# Editing a minibinder against a sigma-70 domain protein

The binder covers a mostly helical surface where nonpolar side chains lie among charged ones. That surface belongs to the target, an RNA polymerase sigma-70 region 2 domain-containing protein from Planctomycetota.

Target sequence: MDTSPSLLERLNHHPDAADWRRWYDLYTPLIRNWLGGLGLRFADVEDLVQDVLAVVVRRLPEFRHNARVGAFRKWLRGITVNCLREHLRAGKQCPVAADQAVLAERLDQLADEQSSMSQQWDAEHDRLVMRKLLEQVRATVEPTTWDVFEQFALNGRSAAQVAQQFRISTNAVFIAKSRVLQKLRQEAAGLIE

Starting minibinder, 63 residues with two helices: MSSSDSRYEDGIELLLPALRAVLRAERRLKEVRERGDDPEEIRRAALEFYYSLGDFFGLPSPP

In silico complex, binder last:
């Protein structure tokens, strides 16, 4: 079993520029998409993305103390909601009053862990993070290893069918799957649970 | 949001619950071991982690 530290563990303990780049690549588009869907102006969305990222960098040590019930996504959601509330309180840049009231209601629902909106946000987080992690893992393995993994684990082909298709043993098919899944598990630790 | 490649979506739906289960079970086992005061709880957490690994990697379940 590989004992290499997860991305979140590396960020908490002497992160290098590559570790933060992986985190930024993973989360910047998620945050941008969520904020952009709220009807804010483009400049406001970009400012908020930077505010959220700055808070994450500053407050990550606080998260380490509370990481027992693996809710990095809950912690990030709270930061995003707080940044957006600060933005609304400081500015008047909502298009119309009704849109501002709708936005304030959405923020209250996102802050409420029992709401369907917060649960939907959490589910979307995990799905998008998983997609991005698979893309990152793909870049770290041999192309043939990824192709075998894709057929066996993602497209539902049997090990015998994949072994025949790629002219390898069935043992090699399981090895390719295990290599990719192990890297995925390592990078997902703390982010998804 | 905008996902233009549904190729991975079916695979993600399949893998994500098993991945969550492995990660949750591993964290629980680490916490129970660190507390270290109930061997039966440690054994149950270790079994749950073992089963979750089998599901995630596609290994046969023990009887």
């Amino acid at each position: 079993m590989d004992t290499s530290p997860s991305l979140l563990e590396r960020l908490n303990h002497h992160p290098d520029a590559a570790d933060w780049r992986r985190w930024y690549d993973l989360y910047t588009p998620l945050i941008r998409n969520w904020l952009g869907g709220l009807g804010l102006r483009f400049a406001d969305v970009e400012d908020l993305v930077q505010d959220v990222l700055a808070v994450v960098v500053r407050r990550l040590p606080e998260f380490r103390h509370n990481a027992r019930v693996g809710a990095f996504r809950k912690w990030l959601r709270g930061i995003t909601v707080n940044c957006l509330r600060e933005h609304l309180r400081a500015g008047k840049q909502c298009p119309v009053a009704a849109d501002q009231a709708v936005l304030a209601e959405r923020l209250d629902q996102l802050a409420d862990e029992q709401s369907s909106m917060s649960q939907q946000w959490d589910a979307e987080h995990d799905r998008l993070v998983m997609r991005k992690l698979l893309e990152q893992v793909r870049a770290t393995v041999e192309p043939t290893t990824w192709d075998v993994f894709e057929q066996f684990a993602l497209n539902g082909r049997s090990a015998a069918q994949v072994a025949q298709q790629f002219r390898i043993s069935t043992n090699a098919v399981f090895i390719a799957k295990s290599r990719v899944l192990q890297k995925l598990r390592q990078e997902a630790a703390g982010l998804i649970e | 949001m905008s996902s233009s490649d549904s190729r991975y979506e079916d695979g993600i739906e399949l893998l994500l619950p098993a991945l969550r289960a492995v990660l949750r079970a591993e964290r629980r086992l680490k916490e129970v071991r660190e507390r270290g005061d109930d061997p039966e709880e440690i054994r149950r957490a270790a079994l749950e982690f073992y089963y979750s690994l089998g599901d995630f990697f596609g290994l046969p379940s023990p009887p």

All structures and outcomes here are computed predictions, untested by experiment. Each design alters the template, the best binder so far, and edits always name binder residues.

## M1Y+L16R+L19Y

Problem: M1 grazes target N33, L16 contacts target D126 and I192, and L19 contacts target M130 and R185. Should this design bind worse than the template?

Solution: Yes, it is predicted to bind far worse. No reliable pose emerges, but charge and bulk may fit poorly where the leucines sat.

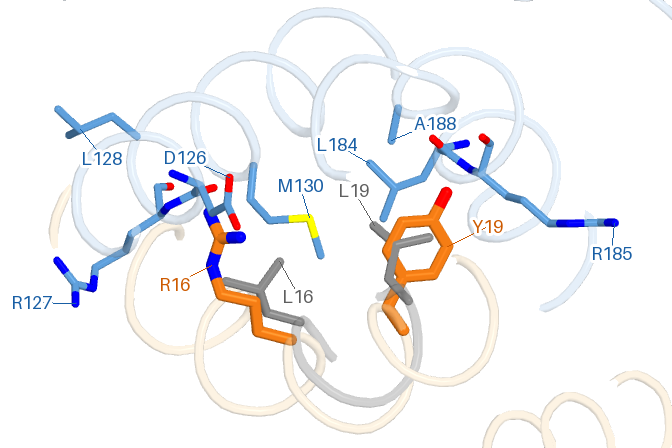
L16R+L19Y overlaid on the template's pose near target D126, M130 and R185, with old side chains gray, new ones orange and target residues blue. Each close-up shows one of several predicted models, with close polar atoms joined by dashes; the text follows the consensus of the predictions, so the two can differ.

## Y8F+L15I+F56V

Problem: Y8 hydrogen-bonds to target R138 and touches W146 and L154. L15 meets target M130 and L181, and F56 meets L181 and R185. Do these edits hurt?

Solution: Yes, predicted binding suffers. F8 loses the hydrogen bond, I15 moves to target A153 and L154, and V56 leaves R185, perhaps too short to cover it.

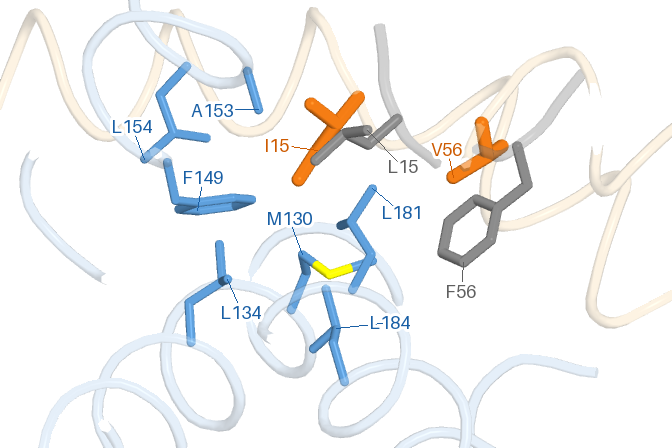
L15I+F56V near target M130, A153, L154 and L181.

## M1E+R7K+L16G

Problem: M1 grazes target N33, R7 forms a salt bridge with target E150, and L16 rests against target D126 and I192. How does predicted affinity change?

Solution: It falls sharply. The binder shifts, E1 finds no lasting partner, and K7 and G16 only brush the target. Glycine probably leaves a gap and loosens the helix.

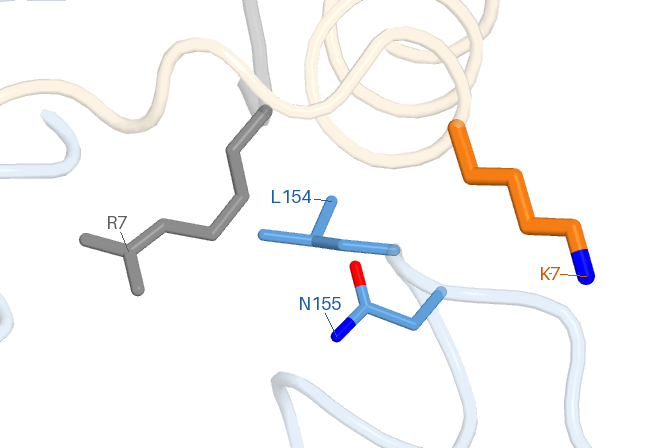
R7K near target L154 and N155, with the old binder overlaid on the new pose.

## R20P+R35V+F57L

Problem: R20 pairs with target D126, R35 has no stable contact, and F57 covers target S178, L181 and Q182. Is this a better or worse binder?

Solution: A far worse one, by prediction. P20 touches target I192 but loses the salt bridge, and L57 gives up Q182. Proline likely also distorts the first helix.

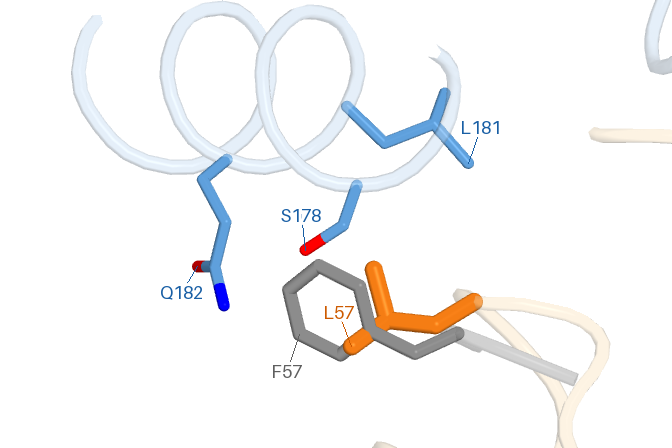
F57L beside target S178, L181 and Q182.

## L16M+R20E

Problem: L16 and R20 both touch target D126, the arginine through a salt bridge. Should we expect weaker binding?

Solution: Yes, predicted binding is weaker than the template's. M16 keeps leucine's partners and adds target M130, but E20 puts negative charge beside D126, plausibly turning attraction into repulsion.

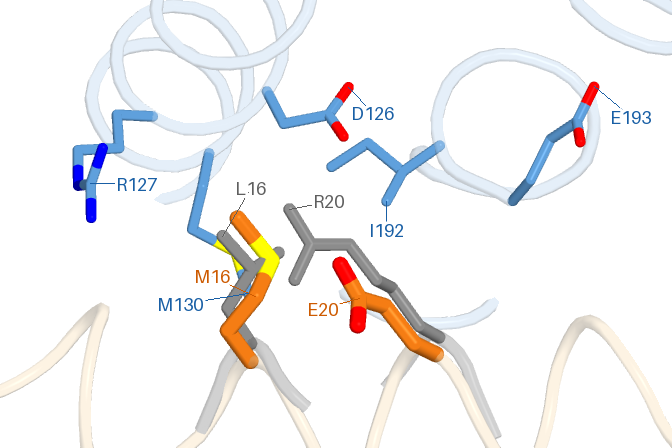
L16M+R20E near target D126, M130 and I192.

## L16A+R24W

Problem: L16 lies against target D126 and I192, while R24 pairs with target E193. Does this combination harm binding?

Solution: Yes, modelled binding suffers. A16 merely skims target M130, and W24 exchanges the salt bridge for contact with target V69. Alanine may be too small to fill leucine's place.

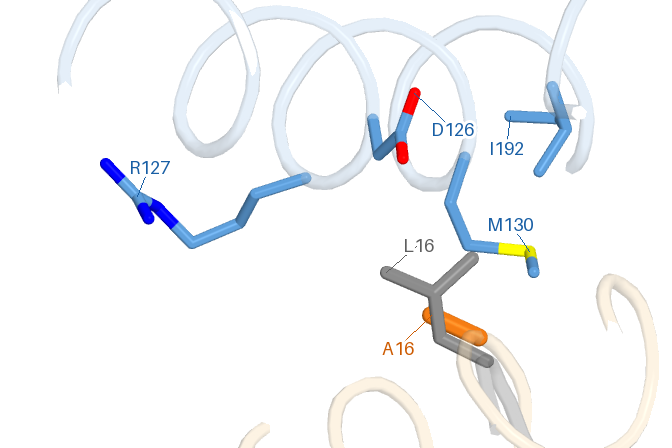
L16A near target D126, M130 and I192.

## Y8F+R24L

Problem: Y8 hydrogen-bonds to target R138, and R24 bridges to target E193. What happens to predicted affinity?

Solution: It holds steady, and the template stays. F8 nestles among target R131, L134, W146 and L154, while L24 touches V69 and E193. Nonpolar contact may offset the lost polar bonds.

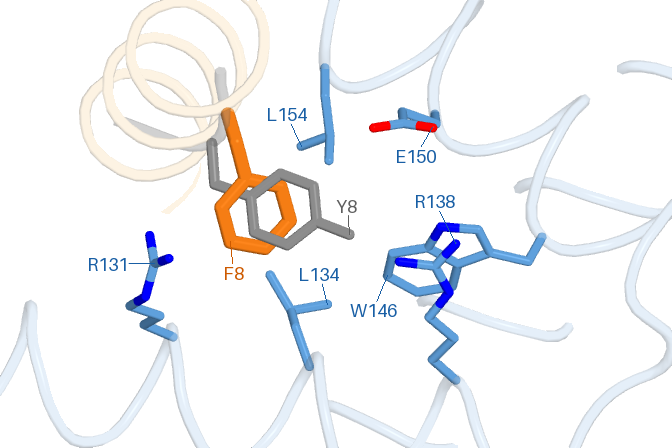
Y8F among target R131, L134, R138, W146 and L154.

## L16M+E26L

Problem: L16 contacts target D126 and I192, and E26 forms a salt bridge with target R185. Does the binder get better or worse?

Solution: Worse, in the prediction. M16 trades target I192 for M130, and L26 hardly reaches R185. Losing the charge pair may matter, though methionine could share the blame.

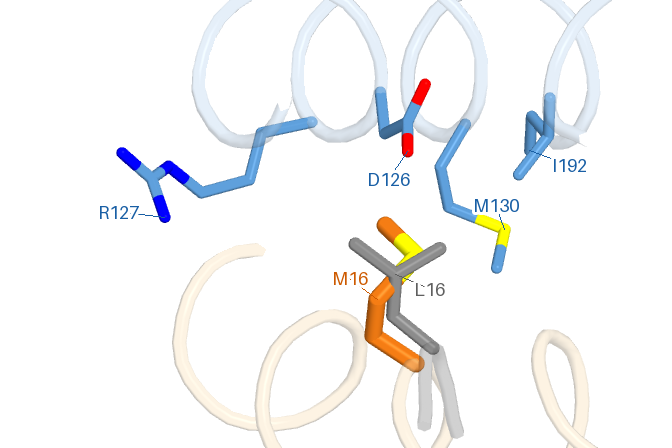
L16M beside target D126, M130 and I192.

## I12F+F57Y

Problem: I12 sits among target R127, M130, R131 and L134, and F57 covers target S178, L181 and Q182. Should this design bind worse?

Solution: No, it is predicted to bind better and becomes the template. Both residues keep those partners, and Y57 adds hydrogen bonds to target Q182 and R185. Its hydroxyl, the larger F12 surface or both could be responsible.

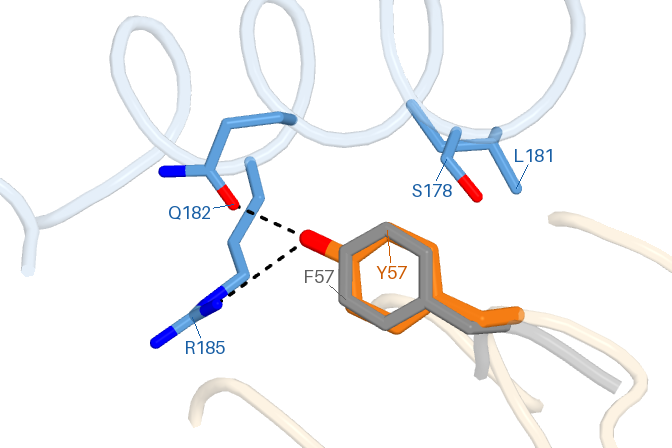
F57Y beside target S178, L181, Q182 and R185.

## S61A+P63N

Problem: S61 and P63 lie in the binder's tail without lasting target contacts. Does replacing them hurt?

Solution: No, the predicted effect is essentially neutral, and neither edit is kept. A61 and N63 also lack stable partners, which probably explains it.

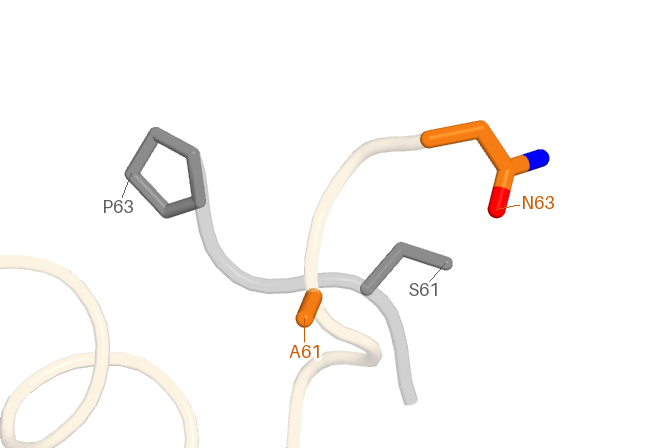
S61A+P63N, with no target residue close enough to draw.

## L16E+R27L+F56M

Problem: L16 now touches target D126, R127 and M130. R27 hydrogen-bonds to the backbone of target E193, and F56 meets target L181 and R185. How does predicted affinity respond?

Solution: It drops steeply. With no dependable pose, the cause is uncertain, though E16 could be repelled by target D126.

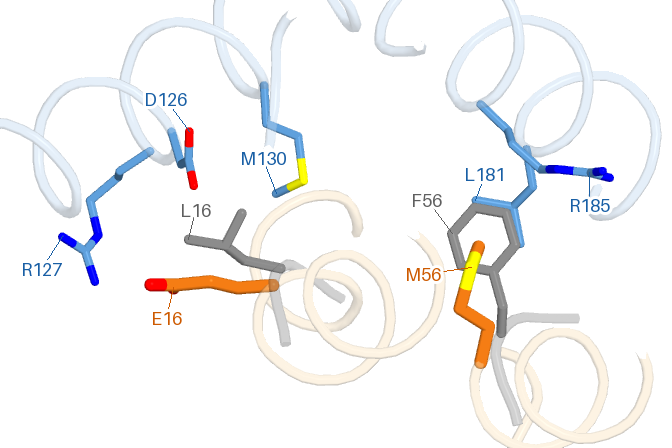
L16E+F56M overlaid on the template's pose near target D126, M130, L181 and R185.

## Y8R+K30R+L59A

Problem: Y8 now leans on target L154, while K30 and L59 make no persistent contact. Is the result a better or worse binder?

Solution: Neither; predicted binding stays comparable, and the template is unchanged. R8 keeps L154 and forms a salt bridge with target E150, suggesting that this position accepts varied chemistry.

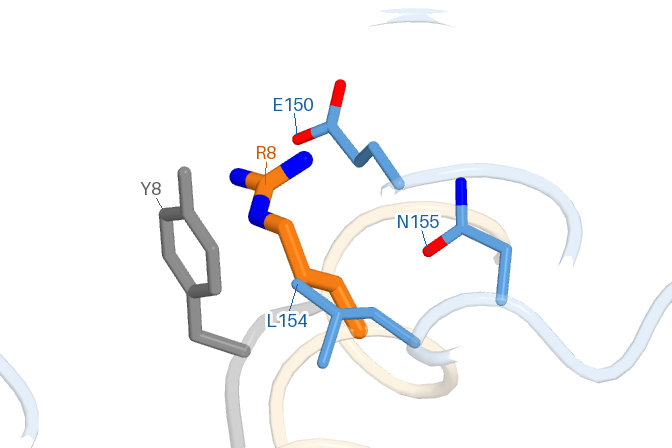
Y8R near target E150, L154 and N155, with the old binder overlaid on the new pose.

## L15I+K30R+L53E

Problem: L15 contacts target M130 and L181, K30 has no regular partner, and L53 grazes target R185. Should this design fall behind the template?

Solution: No, predicted binding improves, and all three edits carry forward. I15 keeps leucine's partners, R30 stays unengaged, and E53 forms a salt bridge with R185. That pairing is a plausible cause, although no design isolates it.

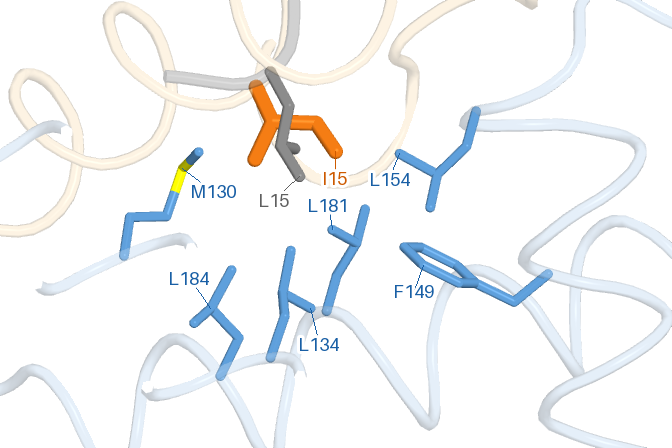
L15I among target M130, L134, F149 and L181.

## Y8Q+Y57R

Problem: Y8 now hydrogen-bonds to target E150 and touches L154 and N155. Y57 covers target S178, L181 and Q182 and hydrogen-bonds to R185. Do these edits hurt?

Solution: Yes, computed binding suffers. Q8 preserves the E150 bond, but R57 retains only S178. Losing the ring's broad contact probably contributes.

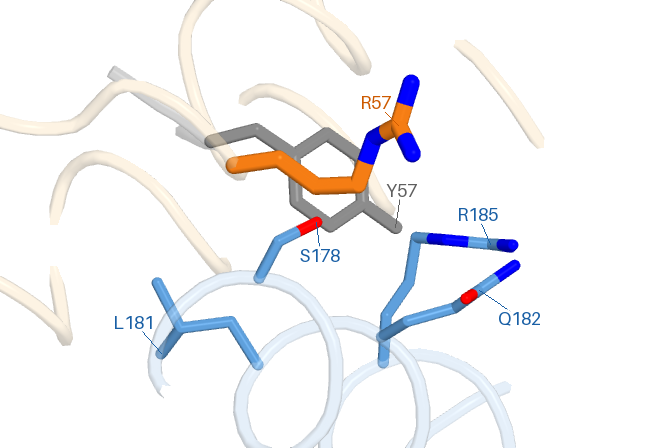
Y57R near target S178, L181, Q182 and R185.

## G11F+R27N+Y57D

Problem: G11 skims target A153 and L154, R27 bonds to the backbone of target E193, and Y57 engages target K177, S178, L181, Q182 and R185. Where does predicted affinity go?

Solution: It falls. F11 gains contact with target L134, F149, A153, L154 and L181, but N27 scarcely reaches E193, and D57 keeps only its backbone bond to K177. The losses seem to outweigh the added packing.

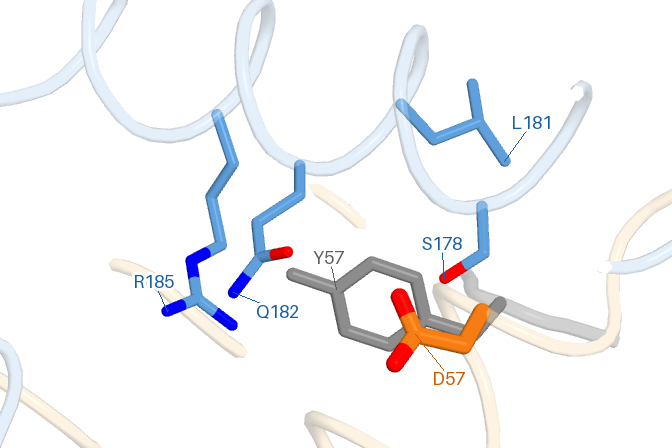
Y57D near target S178, L181, Q182 and R185.

## What this target wants

The best design carries I12F+L15I+K30R+L53E+F57Y and is predicted to bind far better than the start, with a confidently modelled interface.

Final sequence: MSSSDSRYEDGFELILPALRAVLRAERRLREVRERGDDPEEIRRAALEFYYSEGDFYGLPSPP

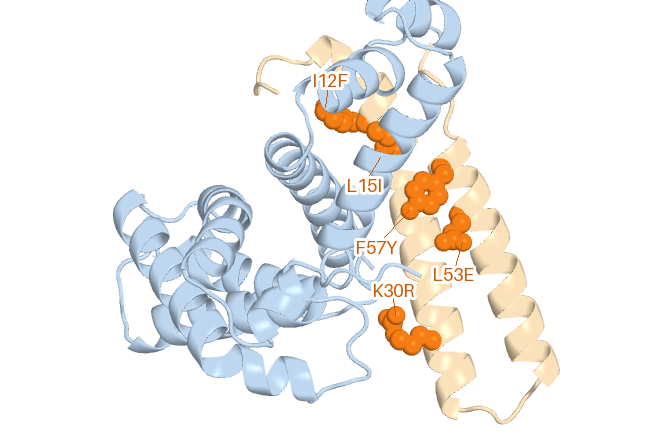
The final complex, with the target pale blue, the binder pale orange and changed side chains as orange spheres.

The predictions favor a nonpolar stripe of binder F12, I15, L16, L19 and L23 across target M130, L134, L181, A188 and I192. On the second helix, they favor aromatic rings at 56 and 57 against target L181, with tyrosine offering a hydrogen bond at 57. Complementary charges surround this core: binder E26 and E53 meet target R185, and binder R20 meets target D126 and E193.

Binder positions 8, 30, 61 and 63 appear more tolerant. Because edits came in groups, individual rules remain inferences, but the predictions argue against replacing L16, putting proline or an acid at 20, removing the charge at 26, or giving up the rings at 56 and 57.